Minibinder variants against a Bordetella pertussis fimbrial subunit

The target is the serotype 2 fimbrial subunit of Bordetella pertussis.

Target sequence: DDGTIVITGTITDTTCVIEDPSGPNHTKVVQLPKISKNALKANGDQAGRTPFIIKLKDCPSSLGNGVKAYFEPGPTTDYSTGDLRAYKMVYATNPQTQLSNITAATEAQGVQVRISNLNDSKITMGANEATQQAAGFDPEVQTGGTSRTVTMRYLASYVKKNGDVEASAITTYVGFSVVYP

Starting binder: NNIFKGFNSLVFRHGEIVEDENPDISDALEKVFKAITKFVEKGQYSEKDFLKSKEMQEVIEEWAKKGNKKVLKFFKSKEFLKIMDERFKEFNGQ

Every structure here is predicted, and every binding outcome is computed from those structures rather than measured.

1. Q: In the starting design, the first parent, binder helix residue F33 rests on target P33 and G48. Which way does predicted affinity move with F33→W? A: Sharply downward. Tryptophan touches the same pair, but binder G15 loses its backbone hydrogen bond to target I170. The larger ring may fit poorly and disturb the binder's strand.

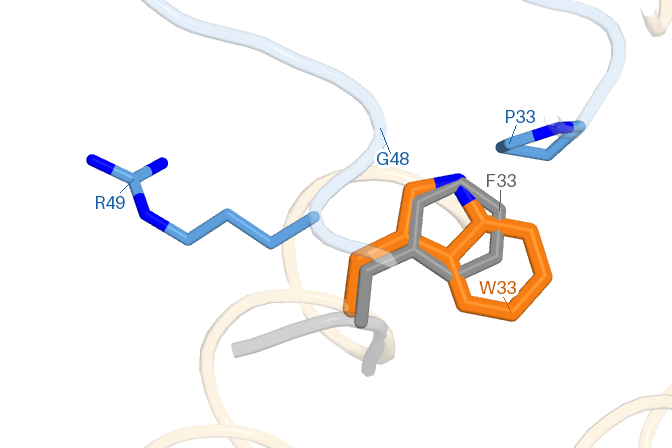
F33→W beside target P33, G48 and R49, with the old side chain gray, the new one orange and target residues blue. In every panel, a dashed line is a polar contact in that particular model; the description keeps to bonds found in a majority of the models.

2. Q: Binder F7 touches target N25, S9 pairs with target H26 and K28, S26 grazes target S36, and V40 meets target P51. Is predicted binding enhanced by F7→R + S9→V + S26→F + V40→L? A: Yes, and this mutant becomes the parent. V9 keeps the backbone pairing and reaches target Y173, while F26 covers target K34, I35 and S36. L40 stays on target P51, and R7 makes little contact. Added nonpolar packing probably helps, though no single substitution can be credited.

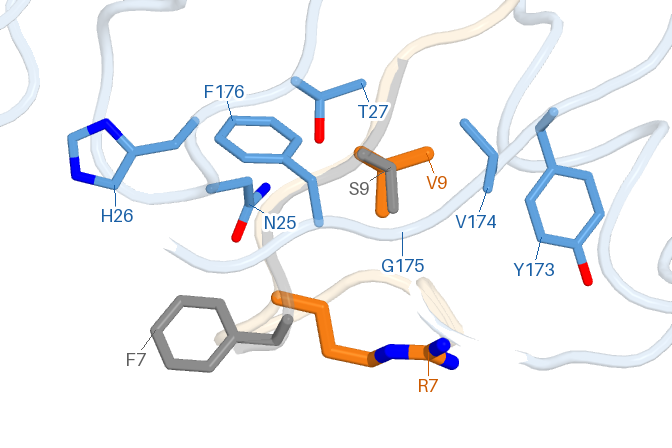
S9→V and F7→R near target N25, H26, T27 and Y173.

3. Q: Binder strand residue R13 lies against target V29, M89, P95 and T171. Is R13→V a gain, a loss or neutral for predicted binding? A: A slight gain, carried forward. V13 packs against target L32, V113 and A156 and pairs with the backbone of target T172, roughly where binder F12 sits in the starting design. Part of the strand apparently slips by one residue, placing valine in a hydrophobic site.

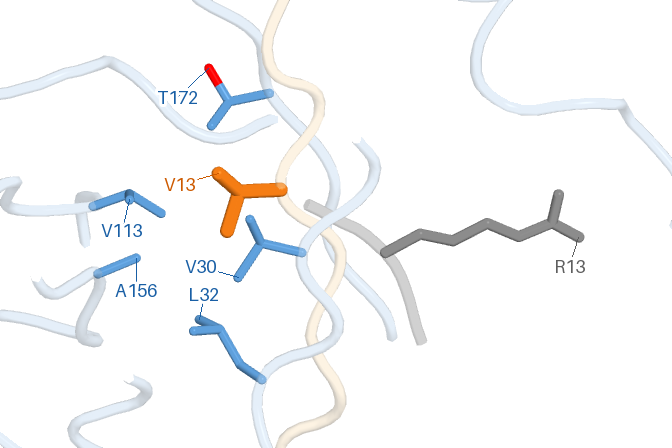
R13→V, with the old binder overlaid on the new pose, among target L32, V113, A156 and T172.

4. Q: Binder V11 touches target K28 and F176, V13 sits by target L32, H14 meets target P95 and T171, and F26 covers target K34 to S36. Where does modelled affinity go with V11→A + V13→Y + H14→F + F26→N? A: Far downward. Y13 takes up the former arginine's contacts, A11 shifts to target V29, F14 turns toward target Y158 and I170, and N26 retains only target S36. Rearranged strand packing and the missing ring at position 26 may both contribute.

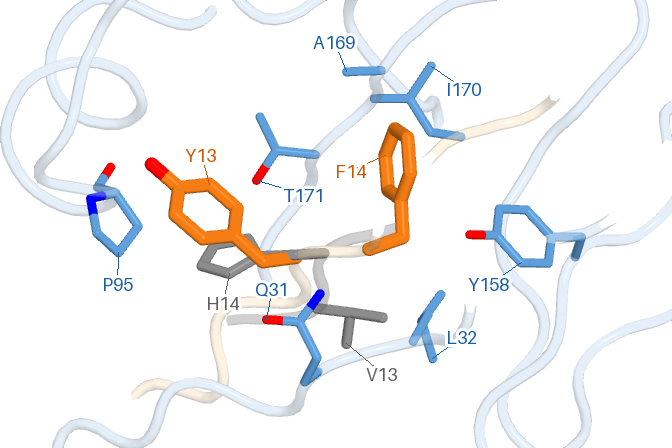
V13→Y and H14→F, with the old binder overlaid on the new pose, near target L32, P95, Y158 and I170.

5. Q: Binder helix residue R87 touches target P33 and hydrogen-bonds to target T50 and the R49 backbone. Does R87→Q enhance predicted binding? A: Yes, slightly, making this the new parent. Glutamine keeps those hydrogen bonds while giving up the packing. Removing a positive charge near target R49 may account for the benefit.

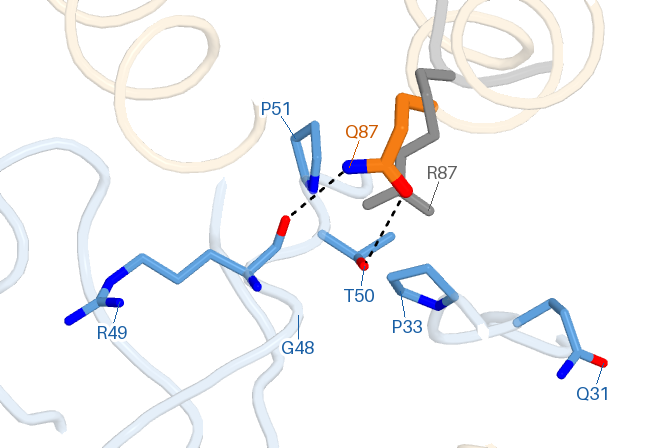
R87→Q beside target P33, R49 and T50.

6. Q: Binder E16 and I17 pair with target I35 and S168 respectively, E86 brushes target Q31, and E90 forms a salt bridge with target K28. Is E16→V + I17→H + E86→L + E90→L a predicted gain, loss or neutral change? A: A large loss. The mutant cannot be placed reliably on the target, so its contacts are unknown. Histidine may suit isoleucine's largely hydrophobic site poorly, but the substitutions cannot be separated.

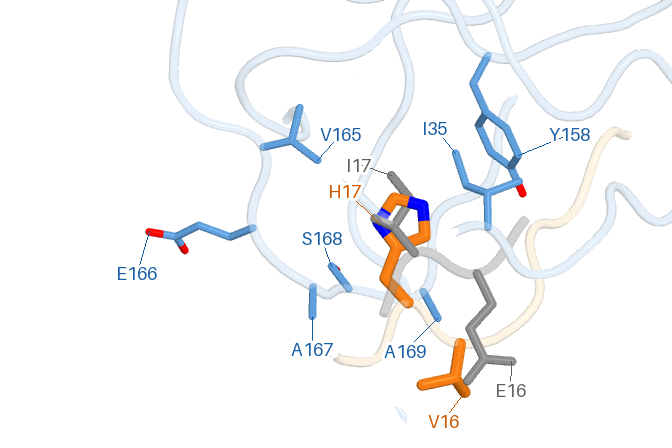
I17→H and E16→V with target I35, Y158, V165 and S168.

7. Q: Binder V13 nestles among target L32, V113 and A156. In which direction does computed affinity move with V13→T? A: Essentially nowhere, and the parent stays. Threonine pairs with target V30 and L32 and hydrogen-bonds to target T171. The strand seems to resume its earlier alignment, where polar bonding may offset the lost burial.

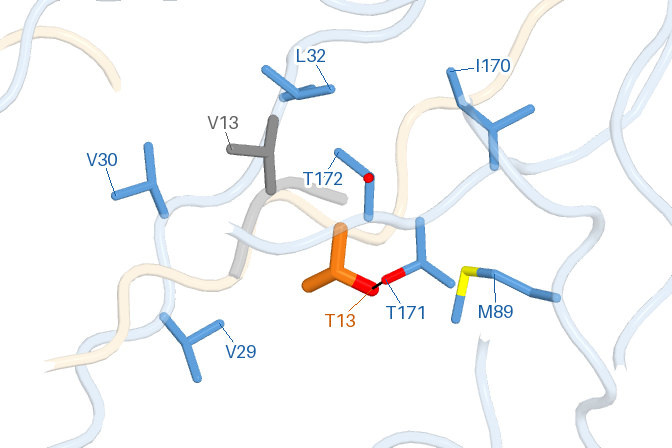
V13→T near target V30, L32 and T171.

8. Q: Binder helix residue E90 forms a salt bridge with target K28 but also lies near the acidic target D20. Is modelled binding enhanced by E90→Q? A: No, it is essentially unaltered. Glutamine moves to target Q31 and bonds to its backbone. Losing an attraction and a repulsion together plausibly leaves little net change.

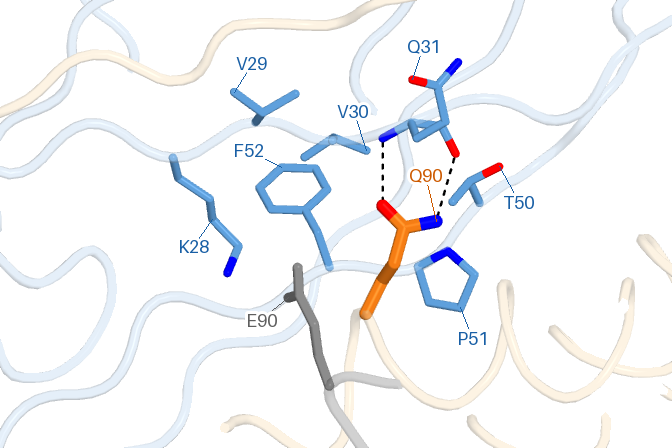
E90→Q near target K28, Q31 and F52.

9. Q: Binder N2, in the N-terminal loop, only skims target Q96 and S100. Which label fits the predicted effect of N2→K: gain, loss or neutral? A: Neutral. Lysine touches target T12, and binder F4 also finds new partners. The loop probably has several similarly favorable resting places.

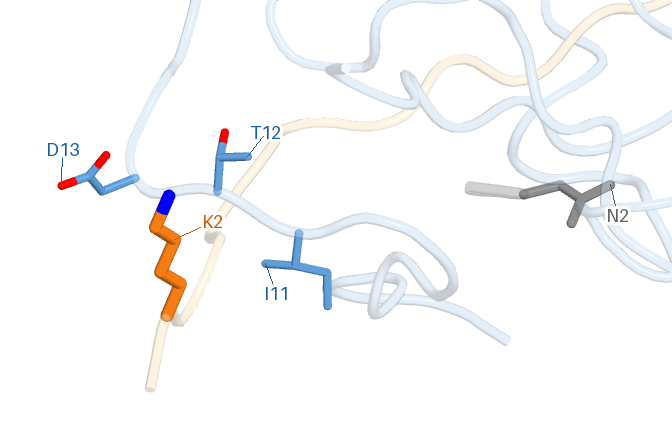
N2→K, with the old binder overlaid on the new pose, beside target I11, T12 and D13.

10. Q: Binder V13 contacts target L32, H14 meets target M89 and P95, F26 covers target K34 to S36, and F91 lies on target P51 to I53. How does predicted affinity shift with V13→D + H14→Q + F26→H + F91→A? A: It holds about level. D13 takes over histidine's contacts, including the hydrogen bond to target T171, and Q14 touches target Q31. H26 and A91 pack less widely than the phenylalanines. Realignment may spare the aspartate from burial, but the contacts do not explain why the lost packing costs so little.

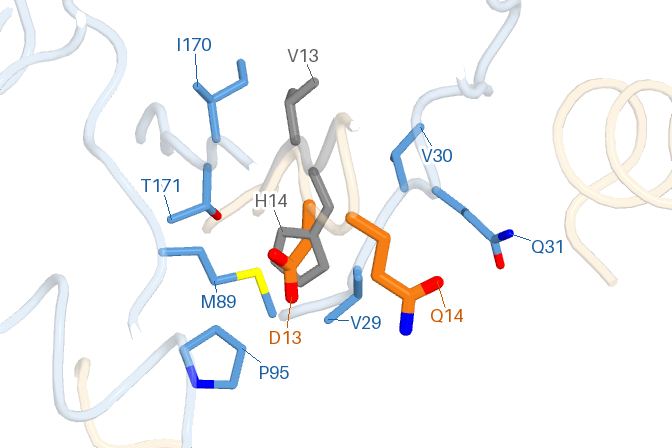
V13→D and H14→Q near target Q31, M89, P95 and T171.

11. Q: Binder H14 rests on target V29, M89 and P95 and hydrogen-bonds to target T171. Is H14→Y expected to enhance binding? A: No, it changes little. Tyrosine preserves the packing and backbone pairing and adds a hydrogen bond to target Q31. This face of the strand appears roomy enough for a larger ring without rewarding it.

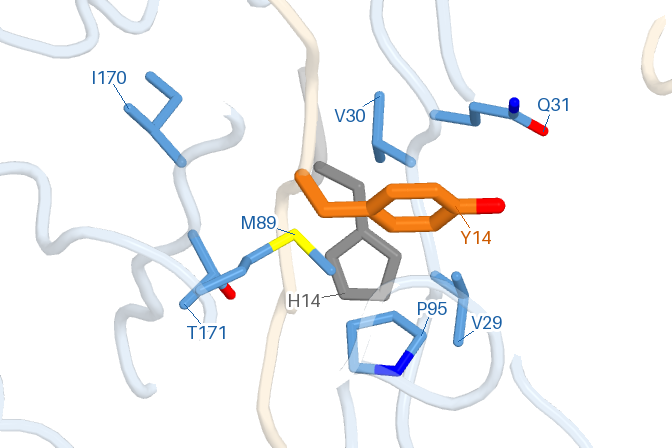
H14→Y against target V29, Q31, M89 and P95.

12. Q: Binder V9 touches target I18, H26 and F176, V13 and H14 meet target A156 and P95 respectively, and Y45 hydrogen-bonds to target R153. Is V9→A + V13→I + H14→M + Y45→W a gain, a loss or neutral for computed binding? A: A loss. I13 and M14 keep similar contacts, but A9 retains only target F176, and W45 lies against target L118 and R153 without the hydrogen bond. The changes at 9 and 45 are plausible causes, though neither is isolated.

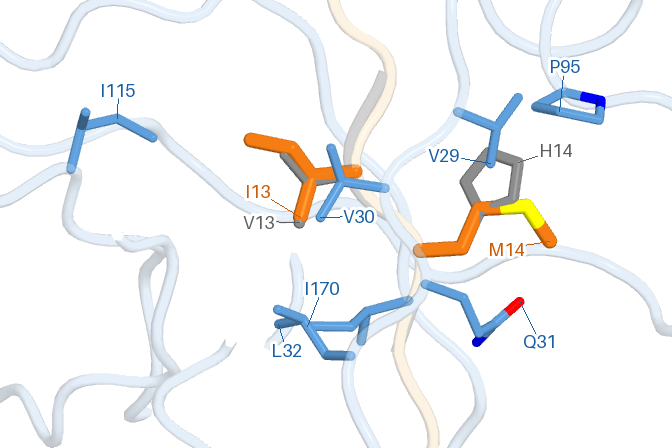
H14→M and V13→I among target V29, L32, P95 and I115.

13. Q: Binder I17, at the strand's end, is surrounded by target I35, K37, V111, Y158, V165 and A167. Which way does I17→Q move predicted affinity? A: Downward. Glutamine adds hydrogen bonds to target E166 and S168 but no longer packs against target V111, Y158 or A167. Polar bonds apparently cannot replace hydrophobic filling of this pocket.

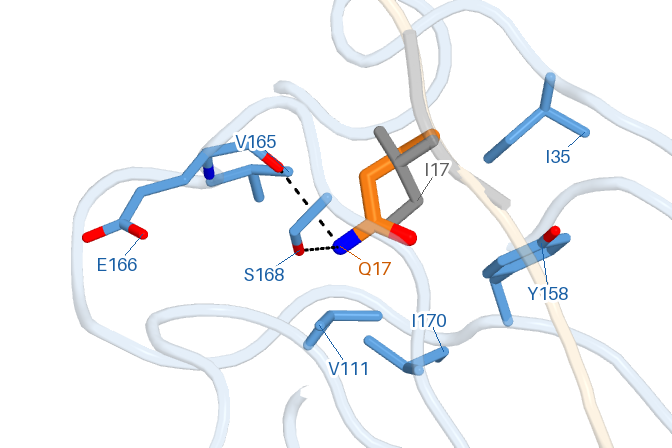
I17→Q among target I35, V111, Y158, E166 and S168.

14. Q: Binder G15 makes a backbone hydrogen bond with target I170. Is computed binding enhanced by G15→S? A: No, it is diminished. Serine loses that bond and engages target L32 and K34 instead. Even a small side chain seems to disrupt the pairing that glycine allows here.

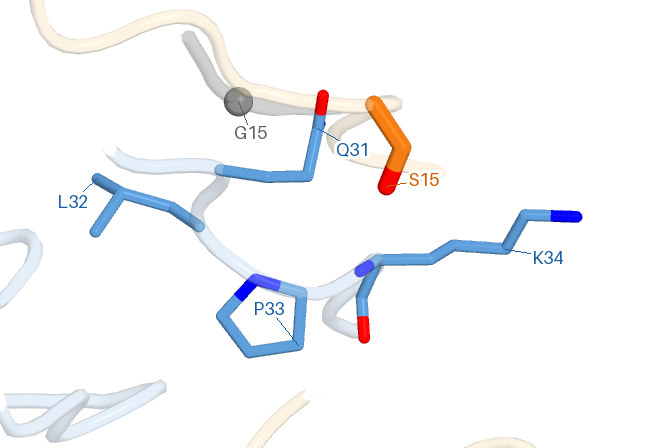
G15→S, with the old binder overlaid on the new pose, beside target L32, P33 and K34.

15. Q: Binder E16 lies along target K34, and its backbone bonds to target I35 and Y158. Does E16→H count as a predicted gain, loss or neutral change? A: Neutral. Histidine keeps all these contacts, suggesting that the backbone matters more here than the negative charge.

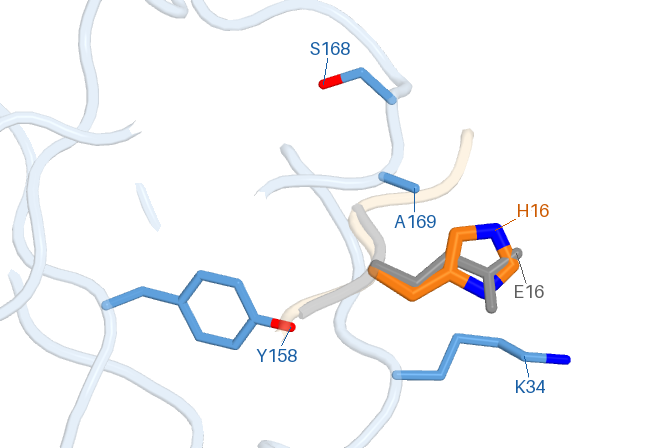
E16→H near target K34 and Y158.

16. Q: Binder E19 forms a salt bridge with target K37, Y45 bonds to target R153, Q87 bonds to target R49 and T50, and F91 covers target P51 to I53. Where does expected affinity go with E19→Y + Y45→W + Q87→N + F91→W? A: Steeply downward. Y19 lacks the salt bridge, W45 has no stable contact, the shorter N87 loses its hydrogen bonds, and W91 shifts toward target L118 and L155. The combined loss of polar contacts is a likely cause.

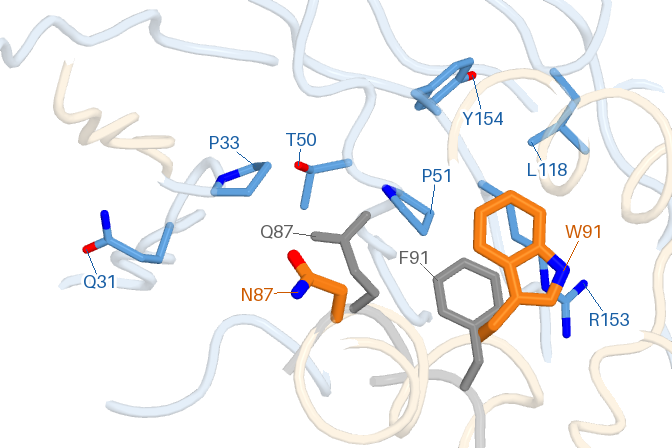
F91→W and Q87→N near target T50, P51, L118 and R153.

17. Q: Binder loop residue I3 has no consistent partner on the target. Does I3→R enhance modelled binding? A: No, it stays much the same. Arginine forms a salt bridge with target E129 but also approaches the positive target K68, and these effects may cancel.

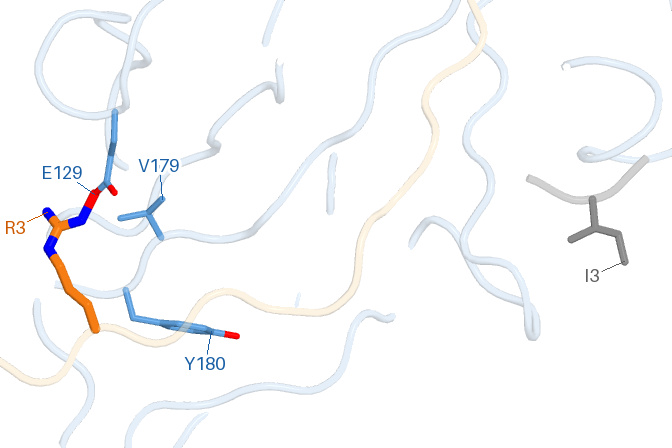
I3→R, with the old binder overlaid on the new pose, near target E129, V179 and Y180.

18. Q: Binder H14 contacts target V29, M89 and P95 and bonds to target T171. For predicted binding, is H14→F a gain, a loss or neutral? A: Neutral. Phenylalanine keeps the packing and backbone pairing, so the bond to target T171 seems dispensable. This substitution alone does not reproduce the large predicted loss of mutant 4.

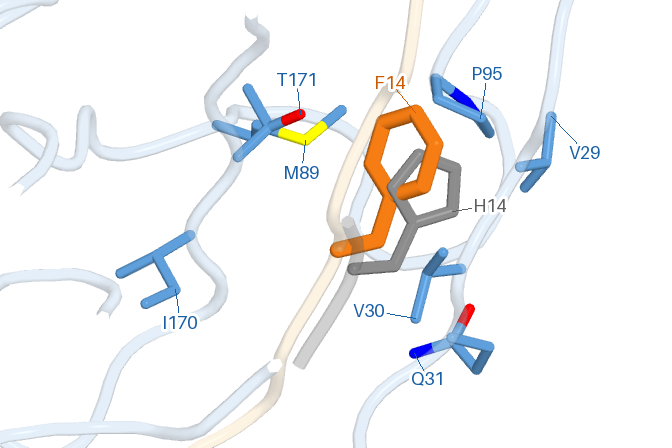
H14→F against target V29, M89, P95 and T171.

The best design overall is mutant 5, which carries F7→R + S9→V + R13→V + S26→F + V40→L + R87→Q and is predicted to bind far better than the starting design.

Final binder: NNIFKGRNVLVFVHGEIVEDENPDIFDALEKVFKAITKFLEKGQYSEKDFLKSKEMQEVIEEWAKKGNKKVLKFFKSKEFLKIMDEQFKEFNGQ

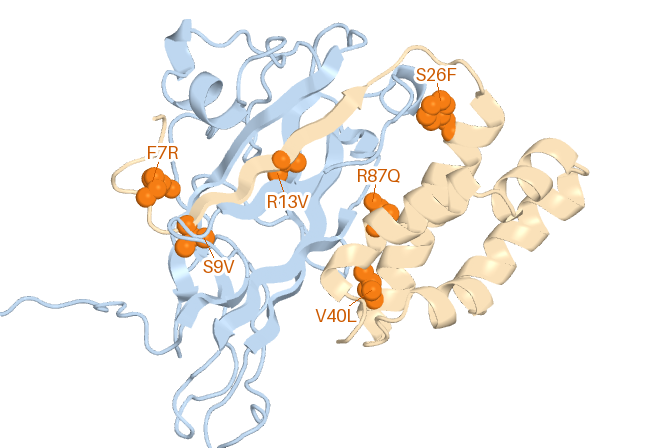
The final complex, with the target pale blue, the binder pale orange and side chains that differ from the start as orange spheres.

The predictions favor a binder strand, positions 9 to 17, whose backbone pairs with target H26 to I35 on one side and target S168 to F176 on the other. They favor glycine at binder position 15 and hydrophobic isoleucine at 17. Valine at 13 has a slight edge over arginine, although threonine does about as well, apparently by realigning the strand. Position 14 accepts histidine, tyrosine or phenylalanine, and the single substitutions at 2, 3, 16 and 90 matter little.

Outside the strand, the predictions favor phenylalanine at binder position 33 and, slightly, glutamine at 87. Binder V9, F26 and L40 supply nonpolar packing, though they are favored only as a group with R7. The bonds from binder E19 to target K37 and from binder Y45 to target R153 look worth keeping, on the evidence of combined mutants alone. The clearest things to avoid are tryptophan at 33, a side chain at 15 and a polar residue at 17.